The target was a transcriptional regulator from Pseudomonadota, and the binder was a nanobody; residues in each chain are numbered sequentially.

Target sequence: MKIAELEKSAEEAASLLTAMANIKRLMILCNLLEQDLTVGVLAERVQLAQSPLSQHLSKLRALGLVKARRDGQLVHYSLASDAVRQVIATLYGIYCEPQD

Starting binder sequence: EVQLAESGGGLVEPGGSLRLSCAASGRVFTIIRMGWGRQAPGKQRELVATIGLNGRTNYVDSVKGRFTISRDNAKNTVYLQMNSLKPEDTAVYYCNAKSVGSGPGFTDSWGQGTQVTVSS

Predicted starting complex, target first:
């Protein structure tokens, strides 16, 4: 692999990790690992008011970590990519499994 | 979906040893936990040993000190070393994997099982 190609890949990985480096955003991503969720359910699960939650979701969406899908009047969020899903699943497996 | 292939079962005398192997394959993103369950005749299946991505293990009390689970992450393979076997260990042993795929949720997958018989 050429040095320029490695640097570009590292920049992309660093961007993804920077977006994840927040406790509430990690909690959002872990909940979406288990189930696609509406904003209302996410707000309850991560203990945020909907406005701060929407700010986190906007950041995650802008960086390509989550996606939104309209279903009538409700908006459902899901993990946007296989890369995000793999990273979050790995963190979950390290810190949450097996339970002591 | 994870596909699990067990091997290593057989007939052994009390006090003997067996080593079970399980190879995982199929389209998965992440296997976050592997383990072994067993089902004796007339009983419910019980998970007896598990190993996570960080190498932490858990065992049911009846096998602690006698059974050791280990994992070769490069081969997606888990092993169960069973020492000091007793007749009450007689069961079908099933490989287990907890995984995350392309959709939301966790999948618990089980193999077809391998018979372990400890005759007295």
């Amino acid at each position: 692999m050429k040095i320029a190609e490695l640097e570009k890949s590292a920049e992309e990985a660093a961007s993804l990790l920077t977006a994840m480096a927040n406790i509430k955003r990690l909690m959002i991503l872990c909940n979406l690992l288990e189930q696609d969720l509406t904003v209302g359910v996410l707000a309850e699960r991560v203990q945020l008011a909907q406005s701060p939650l929407s700010q986190h979701l906007s950041k995650l969406r802008a960086l390509g970590l989550v996606k939104a899908r309209r279903d009538g009047q409700l908006v459902h969020y899901s993990l946007a990519s296989d890369a995000v899903r793999q990273v979050i699943a790995t963190l979950y497996g390290i810190y949450c499994e097996p339970q002591d | 979906e994870v596909q699990l292939a067990e091997s290593g079962g057989g007939l052994v005398e009390p006090g003997g040893s067996l080593r079970l192997s399980c190879a995982a394959s199929g389209r998965v993103f992440t296997i976050i936990r592997m383990g072994w369950g067993r089902q004796a005749p007339g009983k419910q299946r019980e998970l007896v040993a598990t190993i996570g991505l960080n190498g932490r293990t858990n065992y049911v009390d009846s096998v602690k000190g006698r059974f050791t689970i280990s994992r070769d992450n490069a081969k997606n393979t888990v092993y169960l070393q069973m020492n000091s076997l007793k007749p009450e260990d007689t069961a079908v042993y099933y490989c287990n994997a907890k995984s995350v795929g392309s959709g939301p949720g966790f999948t618990d997958s089980w193999g077809q099982g391998t018979q372990v018989t400890v005759s007295s």

All structures and binding changes reported here are computed, the latter from a structure prediction model's assessment of each variant's interface; none was measured.

Leu53→His, in the binder's CDR2, was read as a probable loss in affinity relative to the starting design, which served as the first baseline. Leu53 had rested against the target's Thr90 and Gly93, on a helical part of the surface. The model did not place His53 with confidence, so its contacts could not be described. A likely reason for the loss is that histidine is more polar than leucine and gives up nonpolar contact here. The baseline kept Leu53.

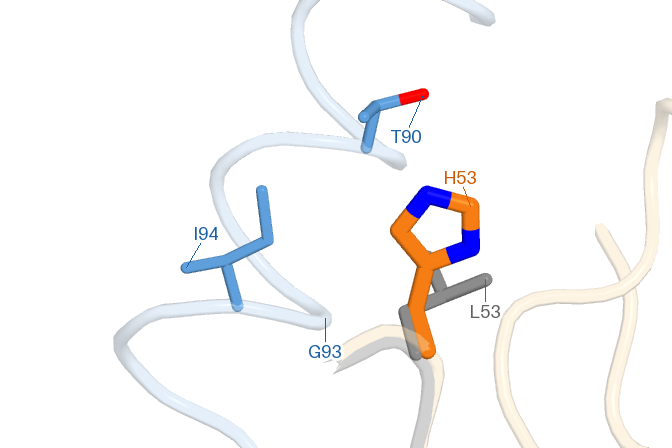
Close-up of Leu53→His, with the old side chain in gray, the new one in orange, and target residues Thr90, Gly93 and Ile94 in blue. Throughout, dashed lines are the polar contacts of just the one model drawn; the text counts only contacts that most of the models share.

The Gly105→Thr variant of the binder was predicted to bind the target far less tightly than the baseline. Gly105, in CDR3, had met the target through its backbone, which hydrogen-bonded with the backbone of Leu33 and Glu34. The placement of Thr105 was too uncertain to show what replaced that pairing. The added side chain probably needed room that was not available where the two backbones ran close together. Gly105 was retained.

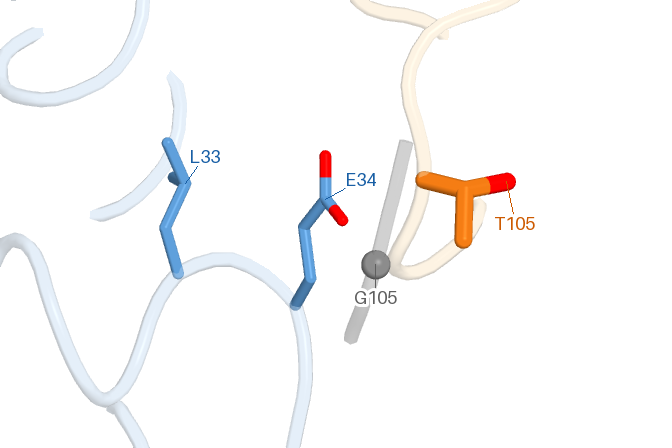
Close-up of Gly105→Thr, with target residues Leu33 and Glu34.

The Thr30→Val mutant was classified, by prediction, as affinity-enhancing. In CDR1, Thr30 had touched the target's Ala89, and Val30 kept that contact. Elsewhere, binder Ile32 gained contact with the target's Glu97, while Val100 lost contact with Leu33. Valine is close to threonine in size but lacks its hydroxyl group, which probably suited the nonpolar surface of Ala89 better. This change was carried forward, and the baseline now contained Val30.

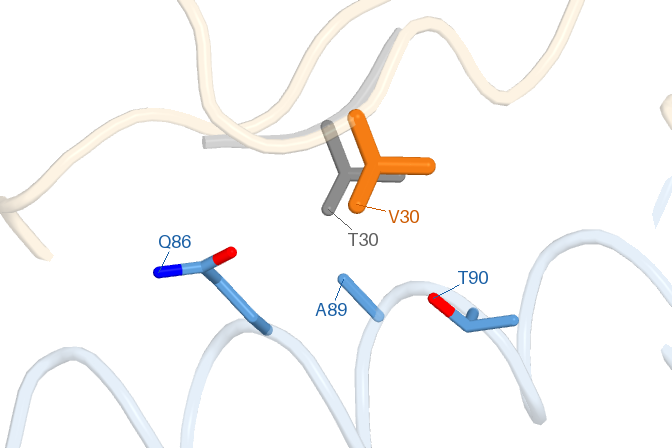
Close-up of Thr30→Val, with target residues Gln86, Ala89 and Thr90.

Asn58→Lys, in CDR2, was read as a probable gain in affinity. Asn58 had lain against the target's Pro98. Lys58 did the same, and its side chain also hydrogen-bonded to the backbone of Gln99. Other contacts appeared at the same time: Ile32 with Ala89, Val100 with Leu33, and a hydrogen bond from the Arg56 side chain to the backbone of Glu97. The longer, largely aliphatic lysine side chain may have covered the proline better than the short, polar asparagine. Lys58 joined Val30 in the baseline.

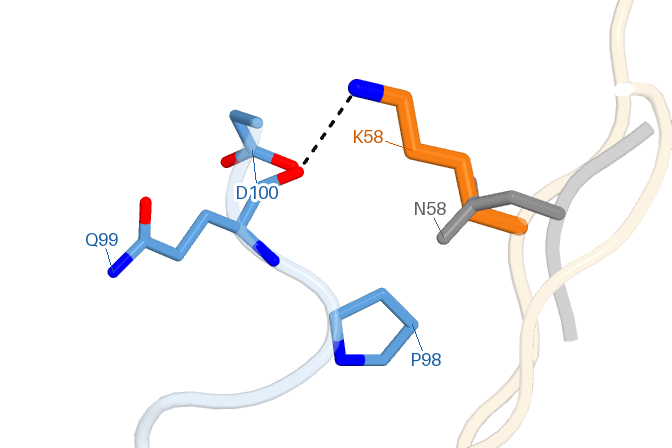
Close-up of Asn58→Lys, with target residues Pro98, Gln99 and Asp100.

The Arg33→Met variant was predicted to bind the target less tightly than the baseline. Arg33, in CDR1, had contacted the target's Glu97 and Pro98 and formed a salt bridge with Glu97. Met33 made no lasting contact with the target. Binder Arg56 took up a salt bridge with Glu97 instead, but Ile32 lost its contacts with Ala89 and Glu97, and Leu53 lost its contact with Thr90. Methionine carries no charge to pair with the glutamate, and the substitute salt bridge apparently did not make up for the other losses. Arg33 stayed in the baseline.

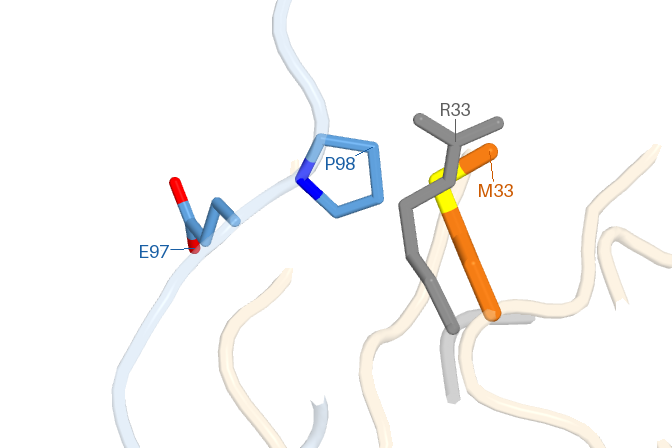
Close-up of Arg33→Met, with target residues Glu97 and Pro98.

The Leu53→Asn mutant was classified, by prediction, as affinity-reducing. In the current baseline, Leu53 lay against the target's Thr90, Gly93 and Ile94, and its backbone hydrogen-bonded with that of Gly93. Asn53 only grazed Gly93 and Ile94. As with histidine at this position, a more polar side chain probably could not replace leucine's nonpolar contact. The change was dropped.

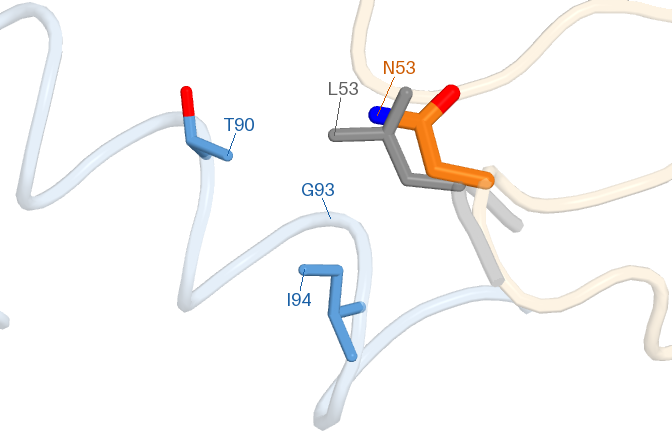
Close-up of Leu53→Asn, with target residues Thr90, Gly93 and Ile94.

Pro104→Ser, in CDR3, was read as probably making no real difference to affinity. Pro104 had rested against the target's Gln35, whereas Ser104 formed a hydrogen bond to the neighboring Asp36. The backbone of binder Gly101 also gained a hydrogen bond to Arg85, while Val100 lost its contact with that same arginine. The polar contacts gained may simply have offset the packing lost. The baseline retained Pro104.

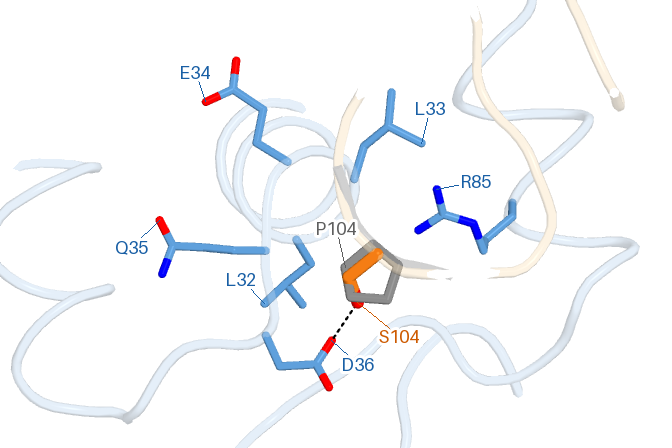
Close-up of Pro104→Ser, with target residues Leu32, Leu33, Glu34, Gln35, Asp36 and Arg85.

The Asn54→Phe variant was predicted to bind the target less tightly than the baseline. Both Asn54, in CDR2, and its replacement lay against the target's Ile94, so contact with a nonpolar residue was not lost. The hydrogen bond from the Arg56 side chain to the backbone of Glu97 did disappear. Phenylalanine is much larger than asparagine, and its bulk may have disturbed the surrounding fit. Asn54 remained in place.

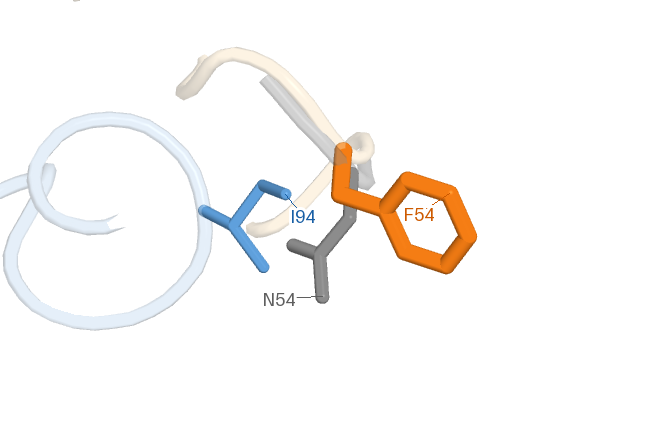
Close-up of Asn54→Phe, with target residue Ile94.

The Thr57→Ile mutant was classified, by prediction, as affinity-reducing. Thr57, in CDR2, had made only marginal contact with the target's Pro98, and Ile57 made none that lasted. Three contacts were lost elsewhere: Ile32 with Ala89, the backbone pairing of Leu53 with Gly93, and the hydrogen bond from Arg56 to the backbone of Tyr95. The cause was unclear, because the residue itself had contributed so little direct contact. The baseline kept Thr57.

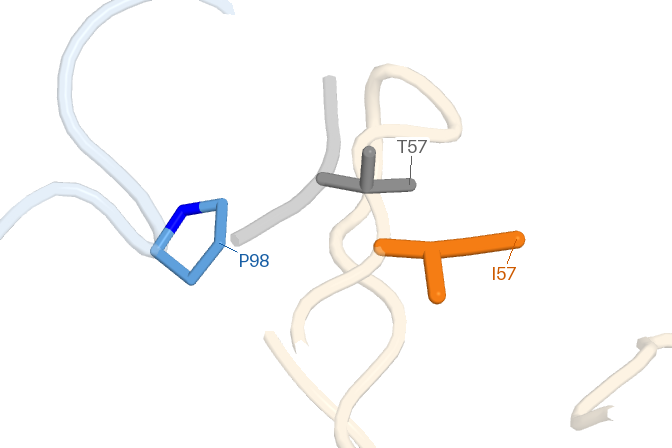
Close-up of Thr57→Ile, with target residue Pro98.

Lys58→Val was read as probably making no real difference to affinity. Lys58 had contacted the target's Pro98 and hydrogen-bonded to the backbone of Gln99. Val58 gave up that hydrogen bond but lay against both Pro98 and Asp100. The same three contacts vanished elsewhere as with Thr57→Ile, yet here the predicted binding held, so those losses alone do not account for the earlier result. Valine's nonpolar surface probably suited Pro98 well enough to compensate. Lys58 stayed in the baseline.

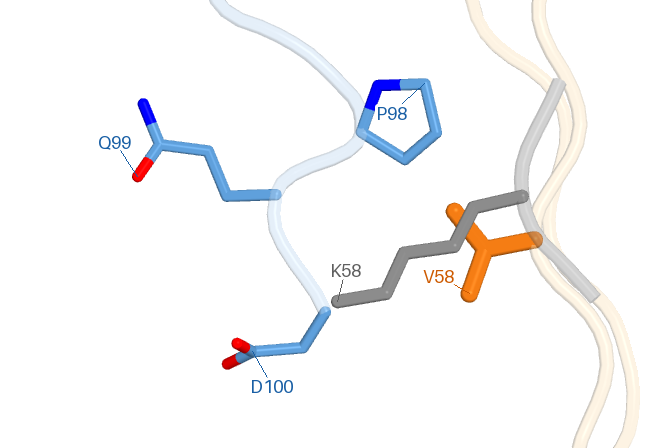
Close-up of Lys58→Val, with target residues Pro98, Gln99 and Asp100.

The Asn54→Gly variant was predicted to bind the target more tightly than the baseline. Asn54 had lain against the target's Ile94, while Gly54 made only light contact with Gly93 and Ile94. The gain therefore came despite reduced direct contact. Removing a polar side chain next to the nonpolar Ile94 may have relieved a poor match, and the small residue avoided the bulk introduced by phenylalanine. The baseline now carried Gly54 alongside Val30 and Lys58.

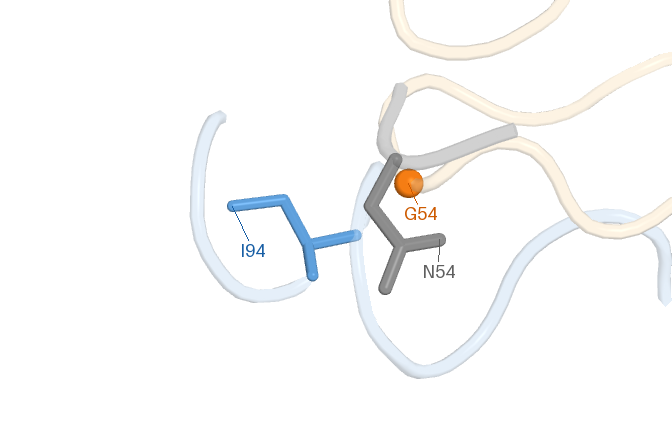
Close-up of Asn54→Gly, with target residue Ile94.

The Arg56→Lys mutant was classified, by prediction, as affinity-neutral. The side chain of Arg56, in CDR2, had hydrogen-bonded to the backbone of the target's Tyr95 and Glu97. Lys56 kept only the bond to Tyr95. Both residues are long and positively charged, which probably explains why the exchange was tolerated. Arg56 was kept.

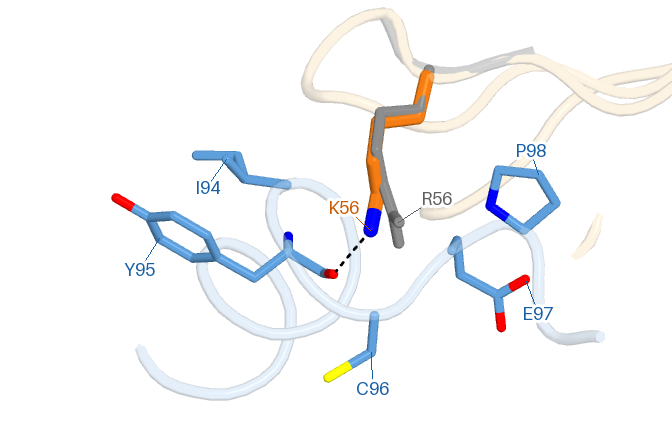
Close-up of Arg56→Lys, with target residues Ile94, Tyr95, Cys96, Glu97 and Pro98.

Val30→Gln was read as a probable loss in affinity. Val30 had contacted the target's Gln86 and Ala89. Gln30 held on to Ala89 and added a hydrogen bond to Thr90, but lost Gln86. Elsewhere, Ser102 gained a backbone hydrogen bond to Arg85 and Pro104 gained contact with Asp36, while Arg56 lost its bond to the backbone of Glu97. The new polar contacts evidently did not offset the change, perhaps because glutamine is a poorer match than valine for the nonpolar Ala89. The baseline retained Val30.

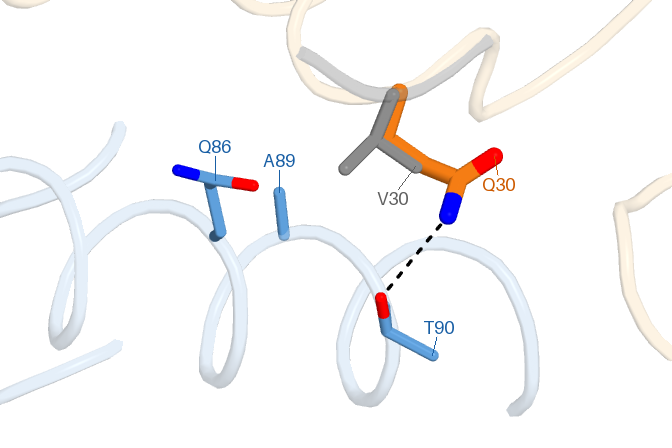
Close-up of Val30→Gln, with target residues Gln86, Ala89 and Thr90.

The Phe29→Leu variant was predicted to bind the target more tightly than the baseline. Phe29, in CDR1, had lain against the target's Asp82 and Gln86. Leu29 kept both contacts and added Arg85, and binder Ser102 gained a hydrogen bond to Asp82. The smaller nonpolar side chain probably fitted this helical surface better than the aromatic ring. Leu29 entered the baseline.

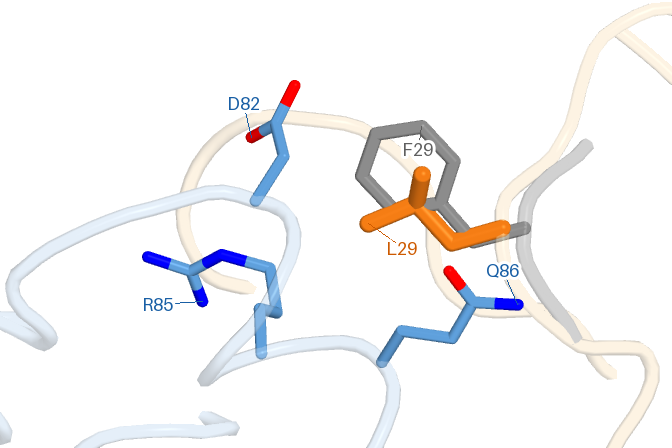
Close-up of Phe29→Leu, with target residues Asp82, Arg85 and Gln86.

The Leu29→Gly mutant was classified, by prediction, as affinity-reducing. Leu29 had touched the target's Asp82, Arg85 and Gln86, and Gly29 held none of these contacts reliably. Glycine has no side chain with which to cover that surface, which probably explains the loss. Leu29 was kept.

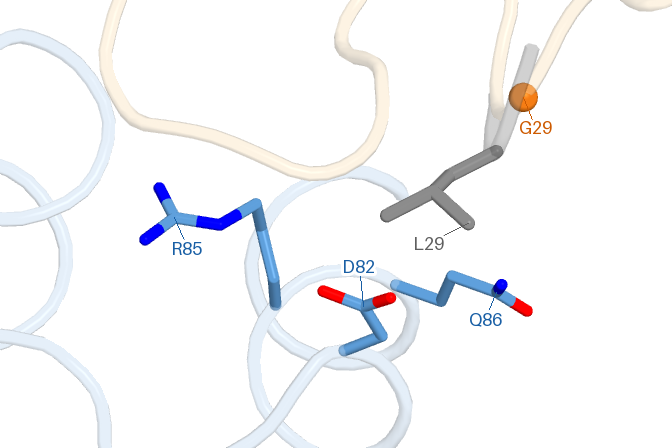
Close-up of Leu29→Gly, with target residues Asp82, Arg85 and Gln86.

Thr50→Gly, in CDR2, was read as probably making no real difference to affinity. Thr50 had only brushed the target's Pro98, and Gly50 did likewise. With so little contact at stake, removing the side chain probably cost little. The baseline was unchanged.

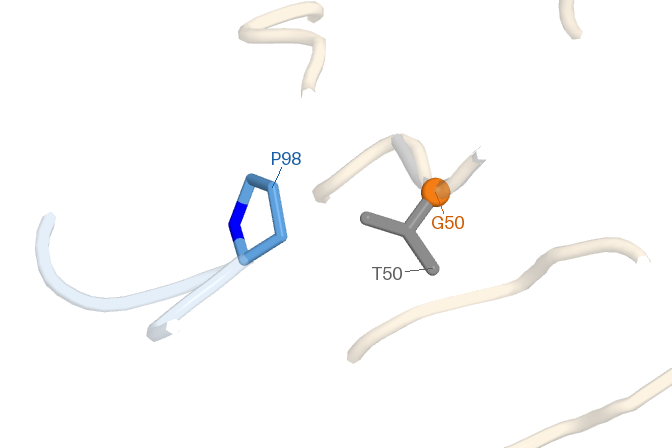
Close-up of Thr50→Gly, with target residue Pro98.

The best design overall therefore combined Thr30→Val, Asn58→Lys, Asn54→Gly and Phe29→Leu, and it was predicted to bind far more tightly than the starting design.

Final binder sequence: EVQLAESGGGLVEPGGSLRLSCAASGRVLVIIRMGWGRQAPGKQRELVATIGLGGRTKYVDSVKGRFTISRDNAKNTVYLQMNSLKPEDTAVYYCNAKSVGSGPGFTDSWGQGTQVTVSS

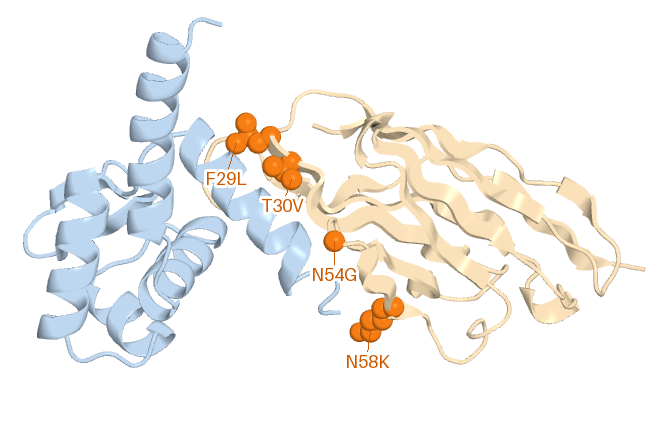
The whole final complex, with the target in pale blue, the binder in pale orange, and the side chains that differ from the start shown as orange spheres.

The predictions favor a binder that covers the target's helical surface, from Asp82 to Ile94, with modest nonpolar side chains. Leucine was preferred at position 29 over both phenylalanine and glycine, and valine at position 30 over threonine and glutamine. Position 53 called for leucine, since histidine and asparagine both weakened the predicted binding. Position 54 favored glycine; phenylalanine should be avoided there.

Around the target loop that includes Glu97 and Pro98, the predictions favor a positive charge at position 33, where methionine was worse. Position 56 accepted arginine or lysine. At position 58, lysine improved on asparagine but valine did equally well, so the charge does not appear essential. Position 57 is best left as threonine, although the reason is unclear, and position 50 seems to matter little.

In CDR3, Gly105 should be preserved for its backbone pairing with Leu33 and Glu34, while position 104 tolerated either proline or serine. Ile32, Lys98, Val100 and Phe106 also contact the target in the final model, with Lys98 forming a salt bridge with Glu97. None of these four was varied, so their importance is inferred from contacts alone.